# An antibody Fv against a NIPSNAP family protein

The target was a NIPSNAP family protein from an Alphaproteobacteria bacterium.

Target (residues unprefixed): MLYELRTYNAAPGKIDALNARFRDHTCDLFAKHGIGVAGFWINRADPNQLIYICTFQDAAQMESAWATFRDDPDWQKAKGESERDGPLVSSIESVVMDPTDYSTMA

Starting Fv (heavy chain H:, light chain L:, each numbered sequentially): VH: EVQLVESGGGLVKPGGSLKLSCTASGFTFSKYIMSWVRQTPEKRLEWVAFIFPDGDLIYYPDTVKGRFTISRDNAENTLYLQMSSLKSEDTAIYYCARIGSGTPDYWGLGTTLTVSS VL: DIQMTQSPSSLSASLGGRVTITCKASQDIVGELAWYQHKPGKGPRLLIHYASRLQPGIPSRFSGSGSGRDYSFSISNLEPEDVATYYCLQDLNGFSFGAGTKLELK

The predicted pose of the binder on its target:
């Protein structure tokens, strides 16, 4: 099992729109493309920061899952519609992680 | 075979207008996001506009917003770029591009716009 | 906007040799990077998308790699038709191109 920590810094004033896109579109598209999710969080110290953890079988499945997700016309439309007035996300950080043997999610 | 053929380039004075066309063949034009990308005399590539398949979502960089209008005619497989209030900085080769897998996957040969006194 | 720093601006190499070109993004672009070949009088040609995926019909002597902000493109077994200018492109938010690398043969 492979994990990816993704940290999104929303563009100014865009955190509610970003959350709406995840709620209304992105979560279903993740499921469609085999991108598992352990959870979504808002950083309590910086409410503009959305943090989530994806789950994958291995590195090959992770690469394929993101590739098919980014090519999906439904995702392209959802992203385009939500970003009519500019990007929702200023920056993204990604850390790919292996579980430890004491992790309850392993 | 995917083909994109640009036309309508020429010499224009500052403040002038020009409309570019791009005729597409070899694919289902109405299914693809289309774009204009330009190459400056300094050989820099800059995106100019995107238009979604049904024409309802359109994007421009700030450098051309309000001056350029992208449009498409899906019945005629043709992409357009109406340019107005032209500046010397708009001098470039303009490429029509199809967006596949999130990136320009096929480009035309380009048509040249020169903005000069 | 995401800035792309491409290096080197030019290079010269021998037939049958290997070259490597790099692009650095101003922020994490999570693999959203493409490589183009451009010859005078022609349109740019997509070689690689999503950092490492070869376009259909592109020879395997072209390769790409990288993650985060740092990406590399390599050509092995250089041939005369590889004389061109090469560009990287980030396609995460809008399009930002690198400044290009002019490749010449000795």

All structures and binding changes were predicted computationally, and none was confirmed by measurement.

## The light-chain loops

L:Val30 to Ala appeared severely detrimental to predicted binding. In CDR-L1, valine had rested against Ile92 on a target strand, and with alanine no reliable complex could be modelled. The two lost methyl groups probably supplied an important hydrophobic contact.

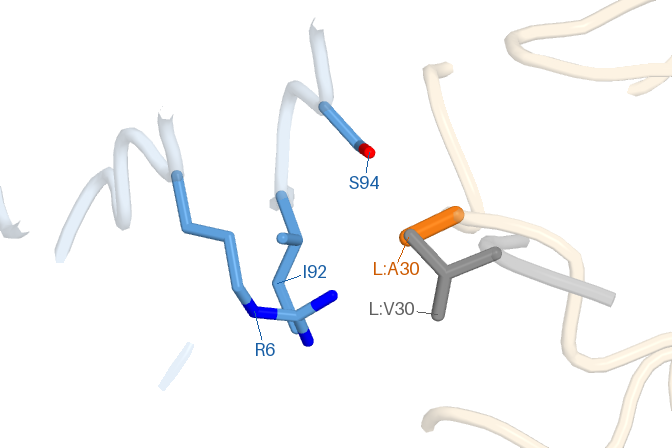
L:Val30 to Ala near Arg6, Ile92 and Ser94, with the old side chain gray, the new one orange and target residues blue. These views use one predicted model apiece and draw its polar contacts as dashes; some don't hold up in repeat predictions, and the text doesn't count them.

When introduced into CDR-L2, L:Arg53 to Trp impaired predicted binding. Arginine had lain against helical Ala67. Tryptophan reached Trp66 as well, but the binder shifted, and the heavy chain traded contacts at Gln76 and Lys77 for others, including Pro73. The extra surface apparently did not make up for removing arginine.

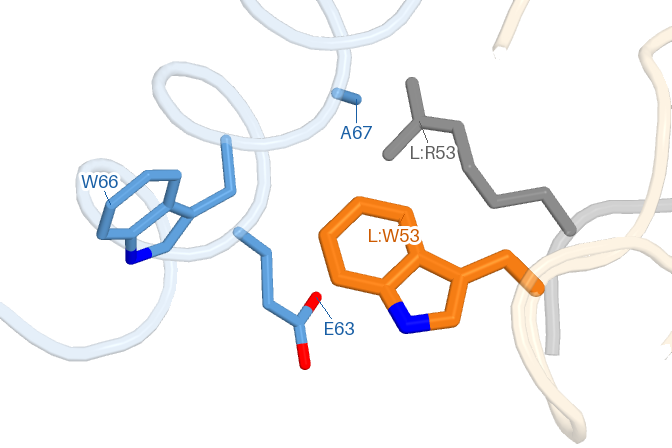
L:Arg53 to Trp beside Glu63, Trp66 and Ala67.

As for L:Glu32 to Lys, predicted binding got much worse. This CDR-L1 glutamate had leaned on Arg70 and formed a salt bridge with it, whereas the variant had no dependable docking arrangement. Reversing the charge presumably turned attraction into repulsion.

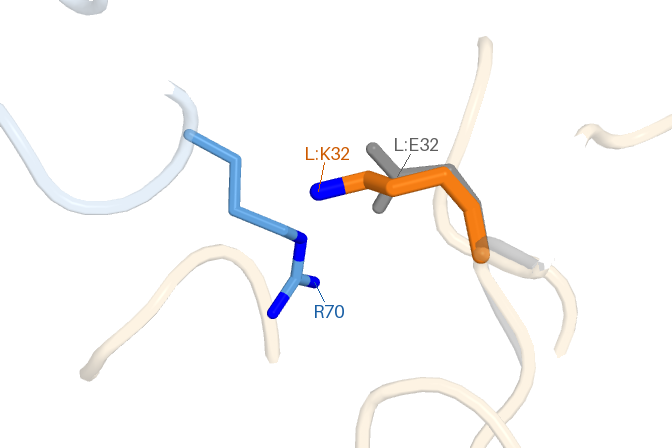
L:Glu32 to Lys near Arg70, with the variant overlaid on the earlier pose.

When L:Arg53 to Lys was introduced, the complex was predicted to be weaker. Lysine kept the positive charge but only grazed Ala67. Since tryptophan had also fallen short, neither charge nor bulk alone seemed to replace arginine's long reach and flat, charged tip.

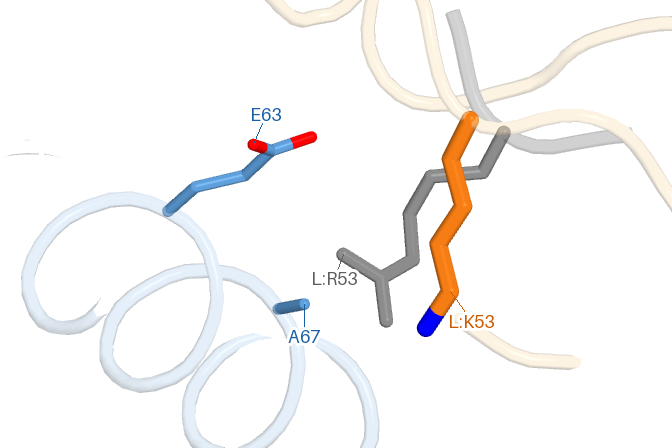
L:Arg53 to Lys beside Glu63 and Ala67.

The predicted outcome of L:Val30 to Glu was a large loss of binding. Valine's contact with Ile92 gave way to an uncertain pose. Taken with the alanine variant, this suggested that the site needed a side chain both nonpolar and large enough to meet the isoleucine.

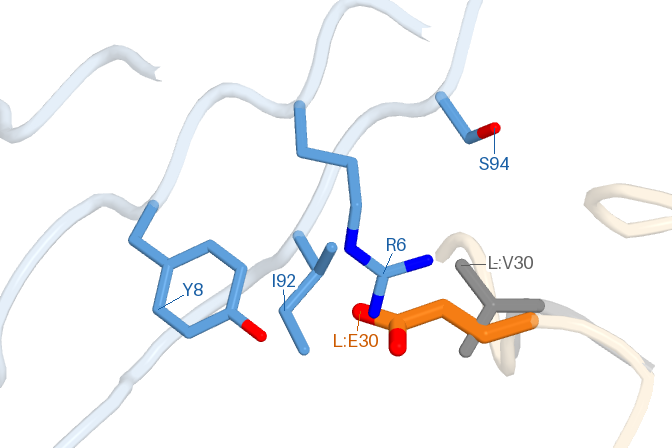
L:Val30 to Glu overlaid on the earlier pose, near Arg6, Tyr8, Ile92 and Ser94.

## Helix and strand contacts of both chains

H:Leu57 to Val appeared detrimental to predicted binding. From CDR-H2, leucine had spanned Lys77, Gly80, Glu81 and Arg84, while valine merely brushed Arg84. H:Phe52 moved from Gln76 and Lys77 to Gly80, and H:Asp54 lost its salt bridge to Lys77. New contacts, including a bridge from H:Asp56 to Arg84, did not compensate. Leucine's length probably held this loop in register with the helix.

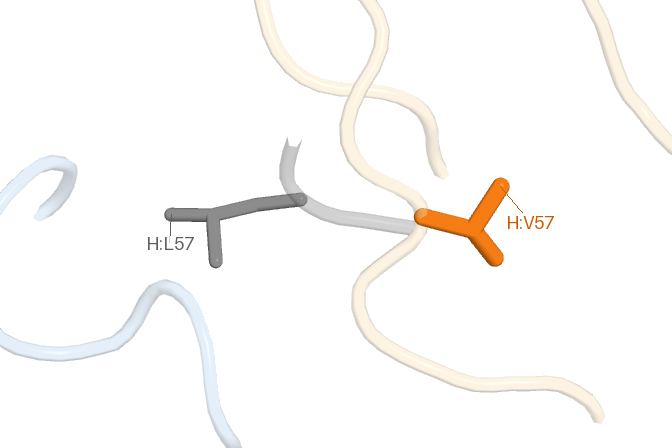
H:Leu57 to Val, with the old binder overlaid on the new pose and no target residue close enough to draw.

Placed in CDR-L2, L:Tyr50 to Trp impaired predicted binding. Tyrosine had covered Glu63, Trp66, Ala67 and Arg70, but tryptophan retained only the last two. H:Ser101 settled against Asp71, while L:Arg53 left Ala67 and H:Leu57 left Lys77 and Arg84. The larger ring seemed to fit this helical face less well.

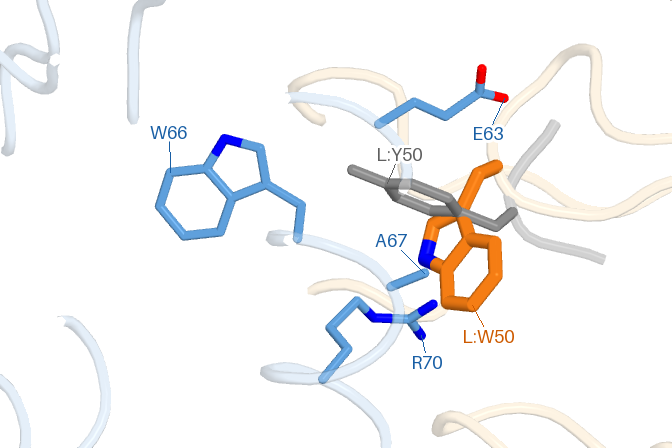
L:Tyr50 to Trp beside Glu63, Trp66, Ala67 and Arg70.

With H:Phe52 to Ser, predicted binding got far worse. The CDR-H2 ring had lain across Gln76 and Lys77, and the serine variant could not be placed with confidence. Long polar side chains offer methylene groups for an aromatic ring to rest on, a surface that serine was probably too small to cover.

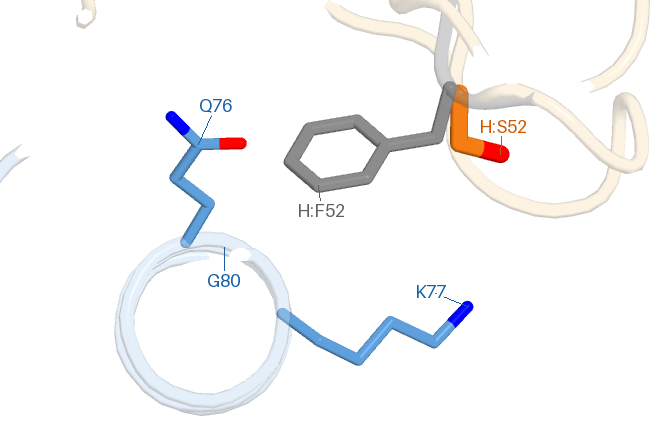
H:Phe52 to Ser overlaid on the earlier pose, near Gln76, Lys77 and Gly80.

When L:Asp28 to Lys was introduced, the predicted complex was much weaker. In CDR-L1, aspartate had touched Ile92 and Glu93 and hydrogen-bonded to the Ser94 backbone. Lysine yielded no trustworthy pose. Although nearby Glu93 might seem to invite a positive charge, a short hydrogen-bond acceptor apparently mattered more.

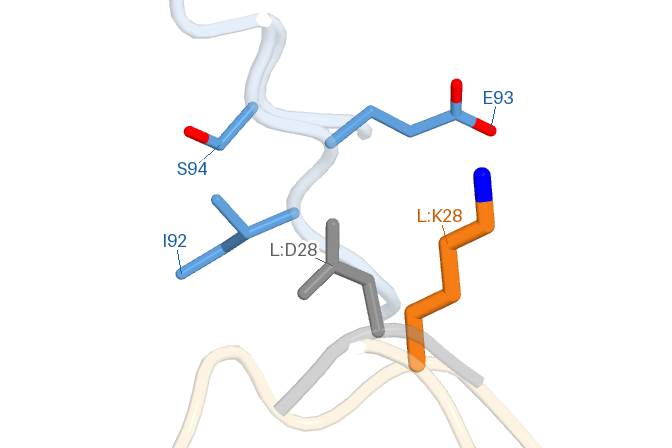
L:Asp28 to Lys beside Ile92, Glu93 and Ser94.

The outcome of H:Leu57 to Gly was a predicted loss of binding. Leucine's broad contact shrank to a faint touch on Arg84. As with valine, H:Phe52 slid to Gly80 and H:Asp54 released Lys77, this time pairing with Arg84. The similar rearrangement supported the idea that leucine positioned its neighbors.

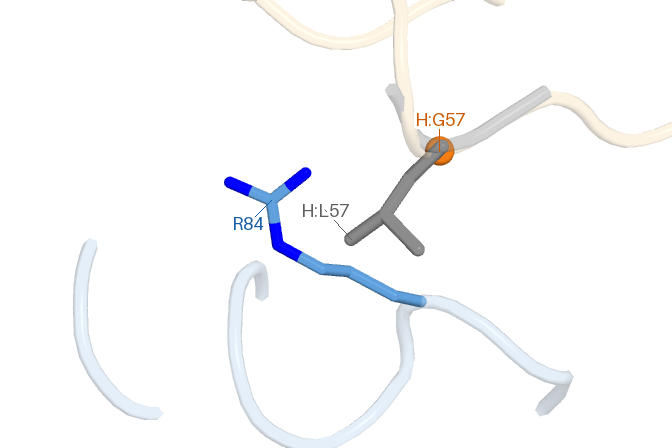
H:Leu57 to Gly near Arg84, with the old binder overlaid on the new pose.

## CDR-H1 and CDR-L1

H:Ile33 to Arg appeared beneficial to predicted binding. In CDR-H1, isoleucine had hardly reached Gln76, whereas arginine lay against it. The longer side chain probably closed a gap, outweighing the loss of a backbone hydrogen bond between L:Leu92 and Lys79. This variant replaced the starting design as the current lead.

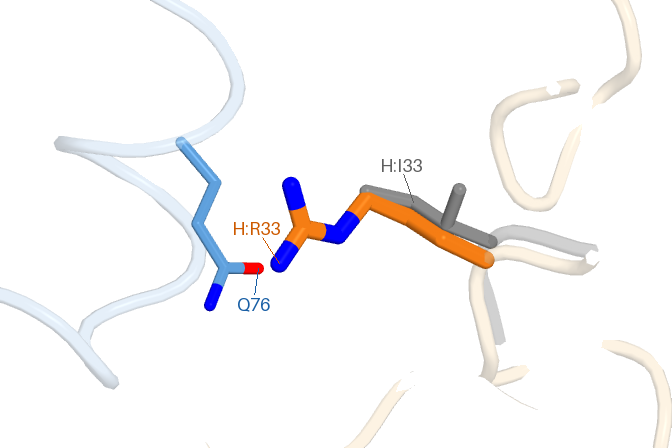
H:Ile33 to Arg beside Gln76.

Added to the current lead, L:Gly31 to Arg improved predicted binding and was carried forward. The CDR-L1 glycine had made no lasting target contact, and arginine only skimmed Glu63. Attraction to that acidic residue may have helped, but so slight a contact did not fully explain the gain.

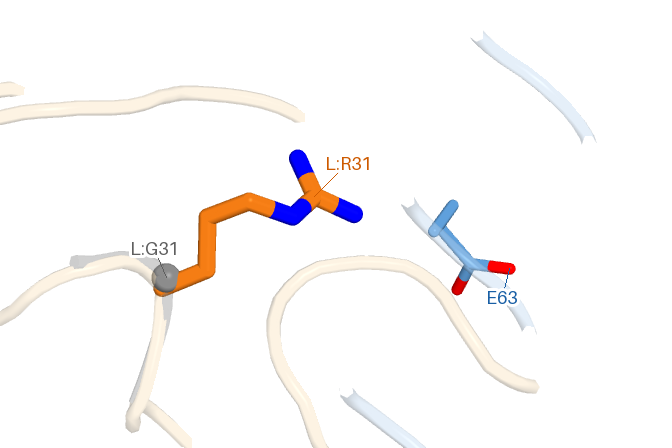
L:Gly31 to Arg near Glu63.

## CDR-H3 and CDR-H2

In the case of H:Ser101 to His, predicted binding got better. This CDR-H3 serine had hydrogen-bonded to Asp71 in the starting design, but in the current lead it held only a backbone hydrogen bond with Arg70. Histidine preserved that bond, restored one to Asp71 and rested against the aspartate. Its ring plausibly helped by providing a donor and a contact surface together, and the swap was kept.

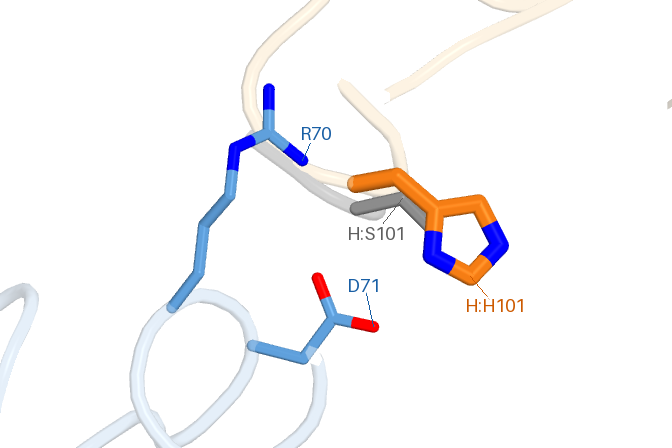
H:Ser101 to His beside Arg70 and Asp71.

When H:Asp54 to Glu was introduced, the complex was predicted to be essentially no different. Both acids formed a salt bridge from CDR-H2 to Lys77, whose flexibility probably accommodated the extra methylene. The current lead retained aspartate.

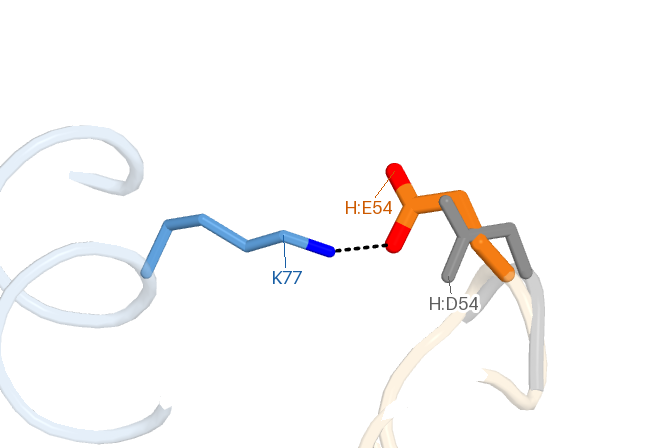
H:Asp54 to Glu beside Lys77.

The outcome of H:His101 to Arg was a loss of predicted binding. Arginine kept the backbone bond with Arg70 and still touched Asp71, but it no longer hydrogen-bonded to that aspartate. The return of the bond between L:Leu92 and Lys79 did not offset the change. A well-placed donor seemed more valuable here than a positive charge, and histidine stayed.

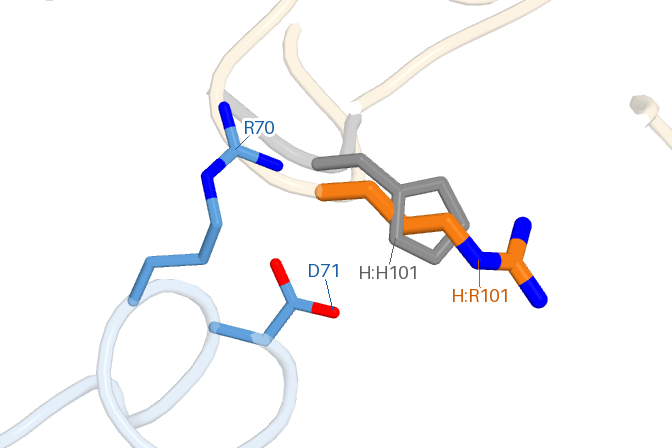
H:His101 to Arg beside Arg70 and Asp71.

## The interface as a whole

The best design combined H:Ile33 to Arg, L:Gly31 to Arg and H:Ser101 to His. It had a confidently modelled interface and was predicted to bind far better than the starting Fv.

Its sequences were: VH: EVQLVESGGGLVKPGGSLKLSCTASGFTFSKYRMSWVRQTPEKRLEWVAFIFPDGDLIYYPDTVKGRFTISRDNAENTLYLQMSSLKSEDTAIYYCARIGHGTPDYWGLGTTLTVSS VL: DIQMTQSPSSLSASLGGRVTITCKASQDIVRELAWYQHKPGKGPRLLIHYASRLQPGIPSRFSGSGSGRDYSFSISNLEPEDVATYYCLQDLNGFSFGAGTKLELK

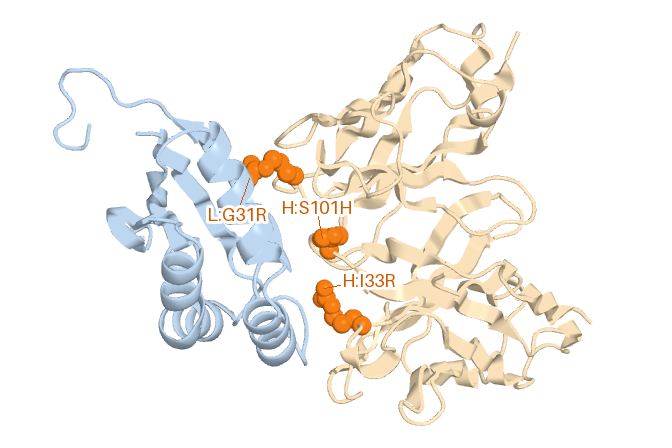
The final complex, with the target pale blue, the binder pale orange and the changed side chains as orange spheres.

Along the target strand, the predictions favored a branched hydrophobe at L:30 against Ile92 and a short acceptor at L:28 for the Ser94 backbone. Around Arg70, they favored an acid at L:32, accompanied by the untested salt bridge from L:Asp91, and histidine at H:101 to engage Asp71. The adjoining helical face suited tyrosine at L:50 and arginines at L:31 and L:53, the latter bridging to Glu63 in the final model.

From Gln76 to Arg84, the predictions favored arginine's reach at H:33, an aromatic ring at H:52, leucine at H:57 and either acid at H:54. They disfavored shrinking the hydrophobic contacts, putting an acid at L:30, reversing the charge at L:28 or L:32, placing tryptophan at L:50 or L:53, and substituting a different basic residue at L:53 or H:101. The computed gains came from lengthening side chains that had made little contact while leaving the well-fitted ones in place.